# Side-chain preferences of a nanobody designed against YhbY

A methionine, set on a helix among a leucine and two glutamates, is the most distinctive residue of the site studied here on YhbY, a ribosome assembly RNA-binding protein from Catenibacterium. All structures and binding outcomes below are computed predictions rather than measurements.

The target sequence is: MLNSKQKKFLRSEAHNLKPIFQVGKDGVGEKQINSINDALKAKELIKVKLLDTCPETVNEVALEISMGTKADVVHIIGHTIVFYKSSEKGIYKI

The starting nanobody is: QVQLQESGGGLVQAGGSLRLSCAASGNISSILFMGWYRQAPGKEREFVAGIFRSGNTYYADSVKGRFTISRDNAKNTVYLQMNSLKPEDTAVYYCAVILPGVTTPSEEYAYWGQGTQVTVSS

Folding the sequences together gives this model.
């Protein structure tokens, strides 16, 4: 679990990242969770955006993806969620 | 305030089945997540299975294909059907509930039941 210092560092690192996943009308699904997990293994730090059509709240999506991928929620900004999961690559030093 | 009551634990031989129940009561306006965690002696508590308000379900890799989570909204109750039980499944099983909030939700903000013992003999 990330502490406040780690979240602040990762939030700063995520500032210029663009969302690489979108959650729309169908909400979060298993196939999308698997794709997010693969991206986390490759990149460790990603953004996910909820479209207006998403039937789930941002907090629900954040927790659901967090549990499905075992990633930490770094930050929520409106309809965008920042996730972090460490990998063997050690891209971010926390 | 939310109160959780687990039931259905017990002693079973390897390969057997058990069905756990968790009934939620109290000041419940909305529930984001209901799920099961377990803790074996000398180990950290680990996630087992969960079901979200959306109906989506999630399982730990160690139980996938053997355990099934379901819920009965009329009874505010979640169930864990545990099939093909192994001695490694021996633990205290805890029901957990997470409510929506204004902060980032996490497992550390869950309400927990007292736990029910599951013992799987070889």

Numbering runs sequentially along each chain and follows no antibody scheme. At the outset, the target's Met67 meets the binder's Phe33 and Phe52, while the target's Leu63 meets Leu32, Phe52, Ile98 and Pro105. The binder's Arg53 and Lys64 form salt bridges with the target's Glu60 and Glu30, respectively. Every mutation is made in the binder and compared with the baseline, the best design up to that point.

1. Tyr58 to Gln, in CDR2, ranks far higher than the starting design. The tyrosine packs against the target's Ile33 and Glu64 and hydrogen-bonds to the latter, whereas glutamine hydrogen-bonds to the backbone of Glu64 and Gly68. A slender amide probably suits the exposed backbone at this helix end better than a bulky ring does. Although the binder's Leu32 and Pro105 lose some packing, this variant becomes the baseline.

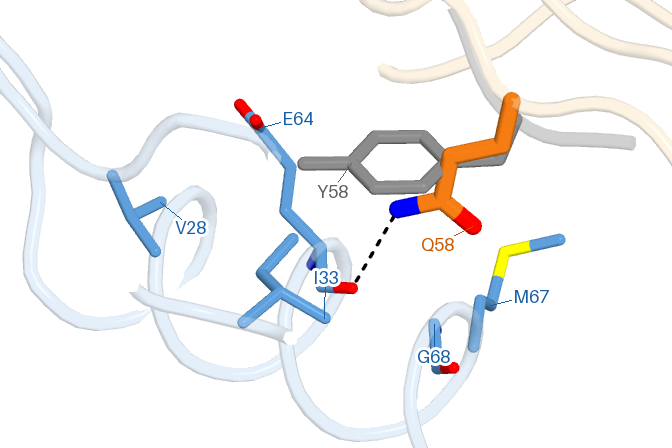
Tyr58 to Gln near Ile33, Glu64 and Gly68, with the old side chain gray, the new one orange and target residues blue. Here and below, any dashes link polar atoms that lie close in one sampled model; some don't hold up in repeat predictions, and the text doesn't count them.

2. Phe52 to Gln, also in CDR2, has a strongly negative predicted effect. Phenylalanine lies across the target's Leu63, Glu64 and Met67, but with glutamine the binder cannot be placed reliably. A polar amide is presumably a poor cover for this largely nonpolar surface.

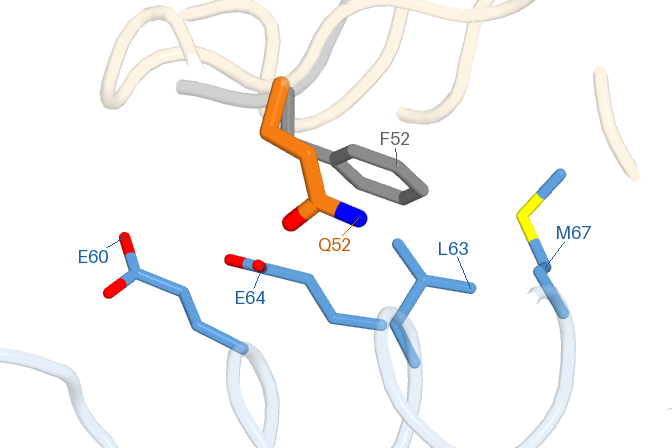
Phe52 to Gln, overlaid beside the target's Leu63, Glu64 and Met67.

3. Pro105 to Tyr, in CDR3, leaves the ranking about where it was. Proline only grazes the target's Asn59. Tyrosine hydrogen-bonds to that residue, packs against Ala62, Val73 and Ile76, and makes a backbone hydrogen bond with Ser66. These added contacts bring no clear advantage, and proline stays.

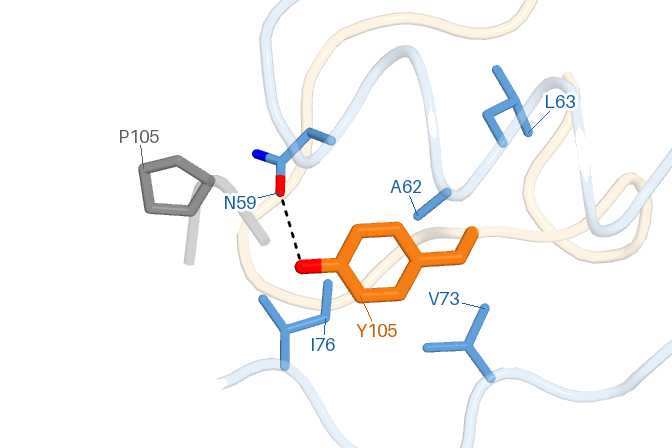
Pro105 to Tyr near the target's Asn59, Ala62, Val73 and Ile76.

4. Phe33 to Tyr, in CDR1, is expected to reduce affinity sharply. The ring still rests on the target's Met67 and now reaches Leu63 too, so the contacts alone do not explain the loss. One possibility is that the added hydroxyl sits in nonpolar surroundings without a hydrogen-bonding partner.

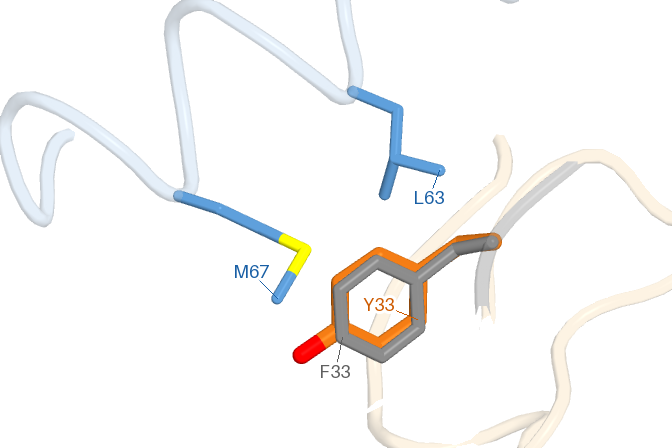
Phe33 to Tyr beside the target's Leu63 and Met67.

5. Ile98 to Asn, in CDR3, is far inferior by the score. Isoleucine packs against the target's Leu63, which asparagine hardly reaches. The binder shifts on the target, and its Gln58 comes to touch Met67. The leucine appears to need a nonpolar partner here.

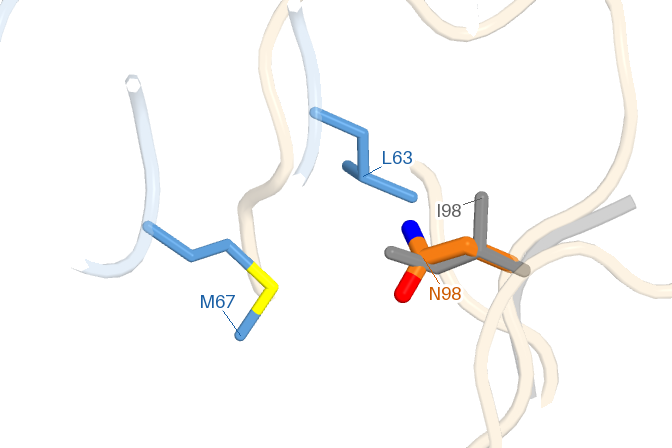
Ile98 to Asn beside the target's Leu63 and Met67.

6. With Phe52 to Asp, predicted affinity decreases greatly. The ring's packing on the target's Leu63, Glu64 and Met67 gives way to an arrangement too uncertain to interpret. Aspartate offers little nonpolar surface, and its charge may also be repelled by the helix's glutamates.

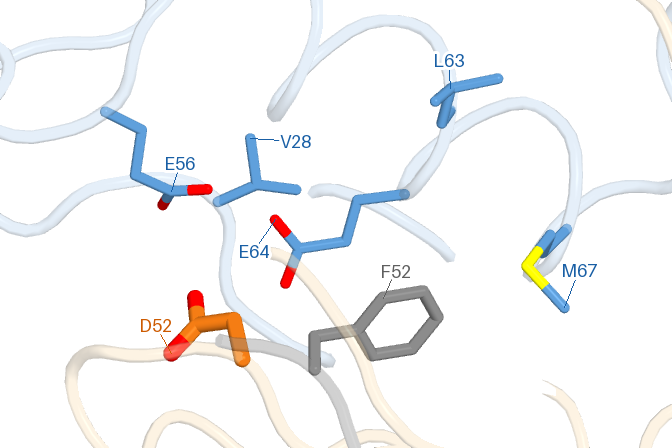
Phe52 to Asp near the target's Leu63, Glu64 and Met67.

7. Glu108 to Leu, in CDR3, makes no appreciable difference to predicted affinity. In this comparison both side chains lie against the target's Leu63, which suggests that the contact does not depend on the charge. Glutamate is retained.

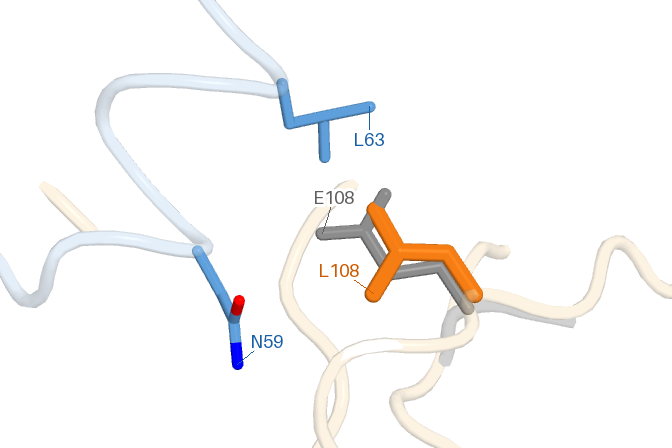
Glu108 to Leu near the target's Asn59 and Leu63.

8. Ala110 to Leu, in CDR3, is superior by the score. Neither residue touches the target consistently, so direct contacts cannot account for the gain; the larger side chain may help support the loop. The baseline now carries both Gln58 and Leu110.

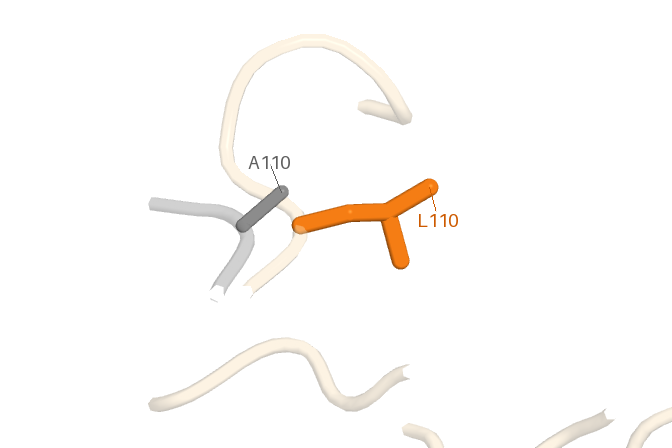
Ala110 to Leu, with no target residue close enough to be drawn.

9. Phe52 to Met ranks far lower. Methionine keeps the target's Leu63 and Glu64 and adds Glu60, but gives up Met67. Despite new contacts nearby, the binder's Arg53 loses its salt bridge with Glu60, and Ser54 loses both its packing on Glu56 and the hydrogen bond it makes to Glu64 in the baseline. Hydrophobicity alone seems insufficient at position 52.

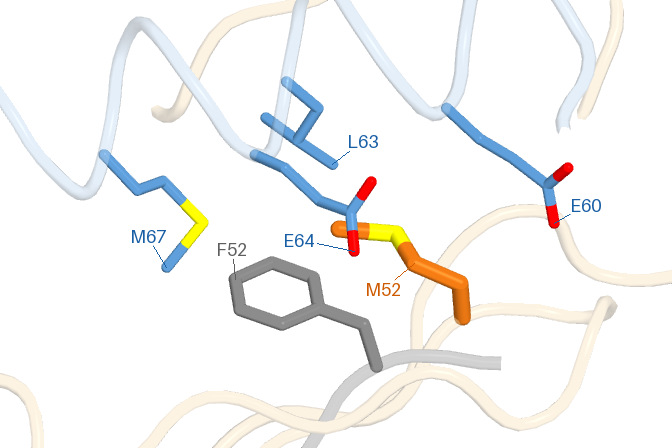
Phe52 to Met beside the target's Glu60, Leu63, Glu64 and Met67.

10. For Phe52 to Trp, the predicted effect is strongly negative. Tryptophan covers the same target residues as phenylalanine, and the binder's Leu32 and Asn56 gain packing. However, the framework residue Phe47 leaves the target's Met67, and Ser54 parts from Glu56 and Glu64. The larger ring probably displaces its neighbours, implying that this position selects for size and shape.

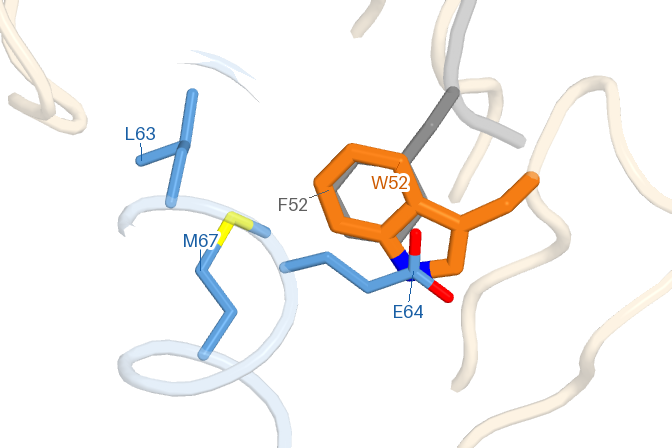
Phe52 to Trp beside the target's Leu63, Glu64 and Met67.

11. Ile98 to Val is expected to reduce affinity. Valine still packs on the target's Leu63, but with one carbon fewer it likely fills the space less completely.

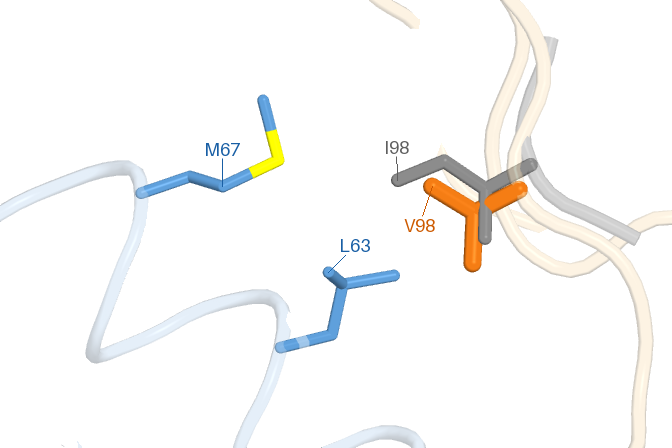
Ile98 to Val near the target's Leu63 and Met67.

12. Ile98 to Thr ranks lower than the baseline. Contact with the target's Leu63 persists, while the rest of CDR3 rearranges: Thr103 gains Ile76, Pro105 trades Asn59 for Ser66, and Glu107 loses Met67. Valine and threonine both cost less than asparagine did on the earlier baseline, perhaps because they keep isoleucine's branched shape and its contact with the leucine.

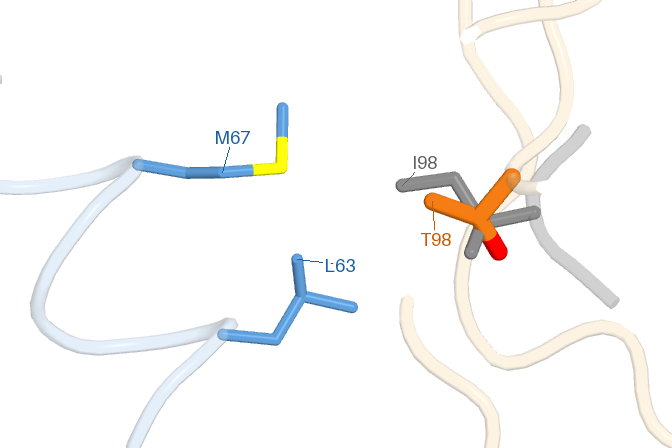
Ile98 to Thr near the target's Leu63 and Met67.

13. Predicted affinity decreases with Glu108 to Val. In the present baseline the glutamate lies against the target's Met1, whereas valine finds no stable partner. The binder's Ile98 gains Met67, but Phe47 and Glu107 lose it, and Pro105 leaves Asn59. Since leucine was tolerated earlier, valine's shorter reach or branching near the backbone is a likelier cause than the missing charge.

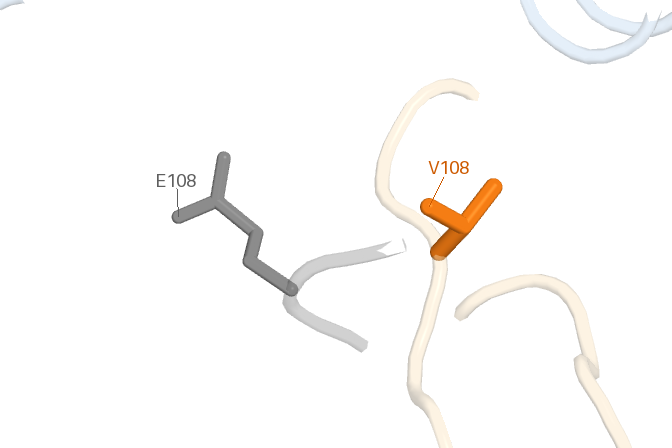
Glu108 to Val, with no target residue near enough to appear.

14. Ser54 to Arg, in CDR2, is inferior by the score. Serine packs on the target's Glu56 and hydrogen-bonds to Glu64. Arginine lies along Pro55 and Glu56 and forms a salt bridge with the latter, but the bond to Glu64 is gone. An ion pair with a loop residue apparently does not replace that short link to the helix.

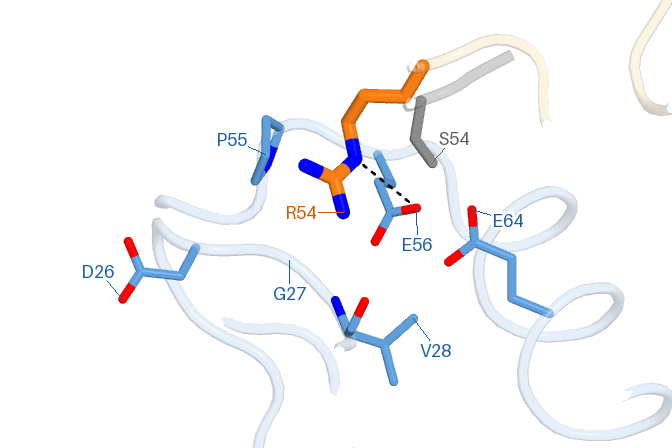
Ser54 to Arg among the target's Pro55, Glu56 and Glu64.

15. Pro105 to Asn has a negative predicted effect. Proline packs on the target's Asn59 and Leu63 in this baseline, while asparagine makes no lasting contact, and the binder's Phe47 and Glu107 both lose Met67. Proline may hold the loop in shape as well as supplying nonpolar surface.

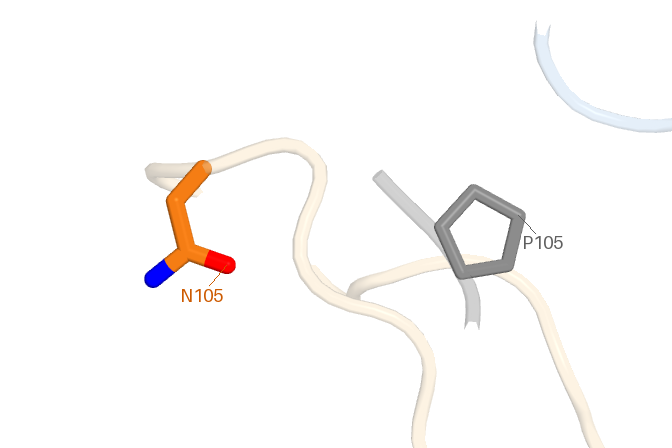
Pro105 to Asn, with no target residue within drawing distance.

16. Gln58 to Glu is expected to reduce affinity greatly. The hydrogen bonds to the backbone of the target's Glu64 and Gly68 vanish, leaving a faint touch on Gly68. The two side chains are nearly the same shape, so the likely cause is chemical: a carboxylate cannot donate hydrogen bonds to backbone carbonyls, and it brings negative charge close to Glu64.

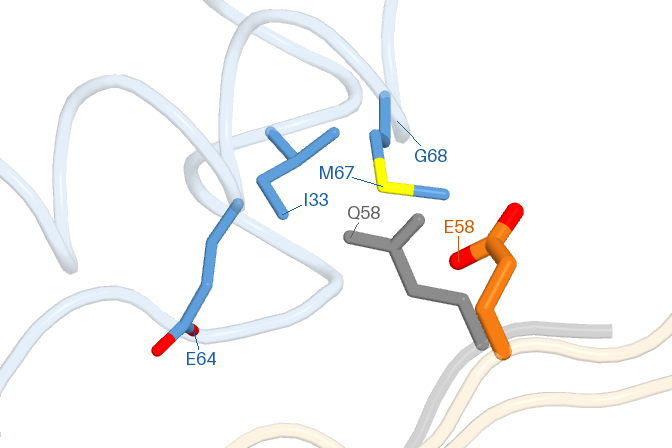
Gln58 to Glu near the target's Glu64, Met67 and Gly68.

17. Ser54 to Gly ranks far lower. Without a side chain, the position loses its packing on the target's Glu56 and its hydrogen bond to Glu64. As with arginine, the missing bond is a plausible cause, and glycine may also loosen CDR2.

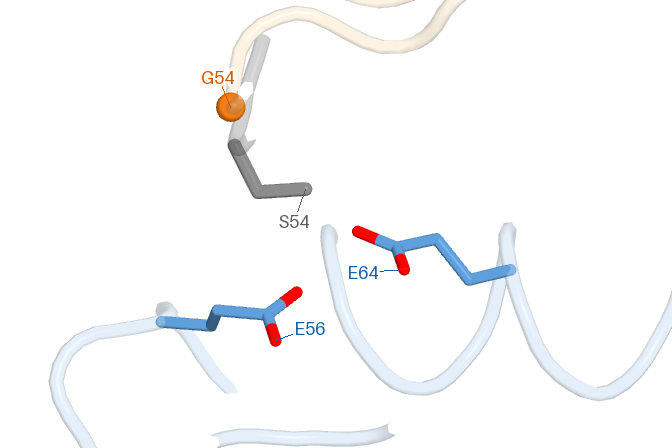
Ser54 to Gly beside the target's Glu56 and Glu64.

18. With Pro105 to Gly, predicted affinity decreases. Glycine loses the target's Leu63 and only brushes Asn59. The binder's Leu32 picks up Leu63, but Phe47 and Glu107 again leave Met67. The two ring-bearing residues tried here, proline and tyrosine, may steady the loop through rigidity or packing that glycine and asparagine lack.

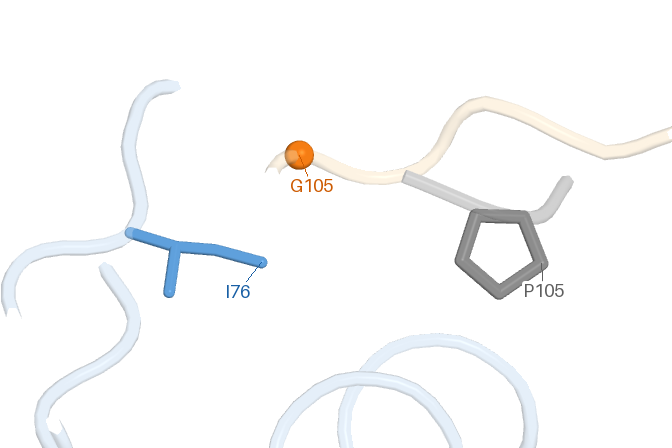
Pro105 to Gly, with the target's Ile76 drawn nearby.

The best design overall is variant 8, which combines Tyr58 to Gln with Ala110 to Leu. It ranks far higher than the start, and its interface is predicted with confidence.

Its sequence is: QVQLQESGGGLVQAGGSLRLSCAASGNISSILFMGWYRQAPGKEREFVAGIFRSGNTQYADSVKGRFTISRDNAKNTVYLQMNSLKPEDTAVYYCAVILPGVTTPSEEYLYWGQGTQVTVSS

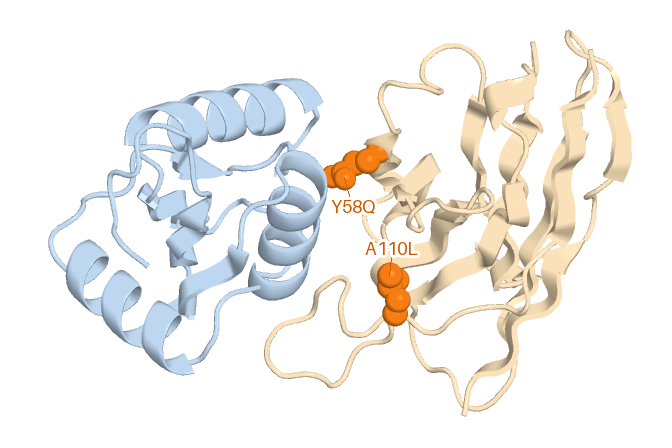
The final complex, with the target pale blue, the binder pale orange and the side chains that differ from the start as orange spheres.

On this target, the predictions favor a closely fitted nonpolar cover over Leu63 and Met67, supplied chiefly by the binder's Phe33, Phe52 and Ile98. No replacement tried at these positions matches the original, even a chemically similar one. Around this core they favor neutral hydrogen-bond donors in the binder: Gln58 for the target backbone at Glu64 and Gly68, and the small Ser54 for Glu64. The binder's Asn56, Arg53 and Lys64 add polar contacts in the final model, though their contributions are untested.

The remainder of CDR3 allows somewhat more choice. The predictions accept proline or tyrosine at 105 and glutamate or leucine at 108, and they prefer leucine to alanine at 110, away from direct contact. They disfavor acidic residues at 52 and 58, glycine at 54 and 105, polar or shortened side chains in the nonpolar core, and extra bulk at 33, 52 and 54, even where it adds contacts.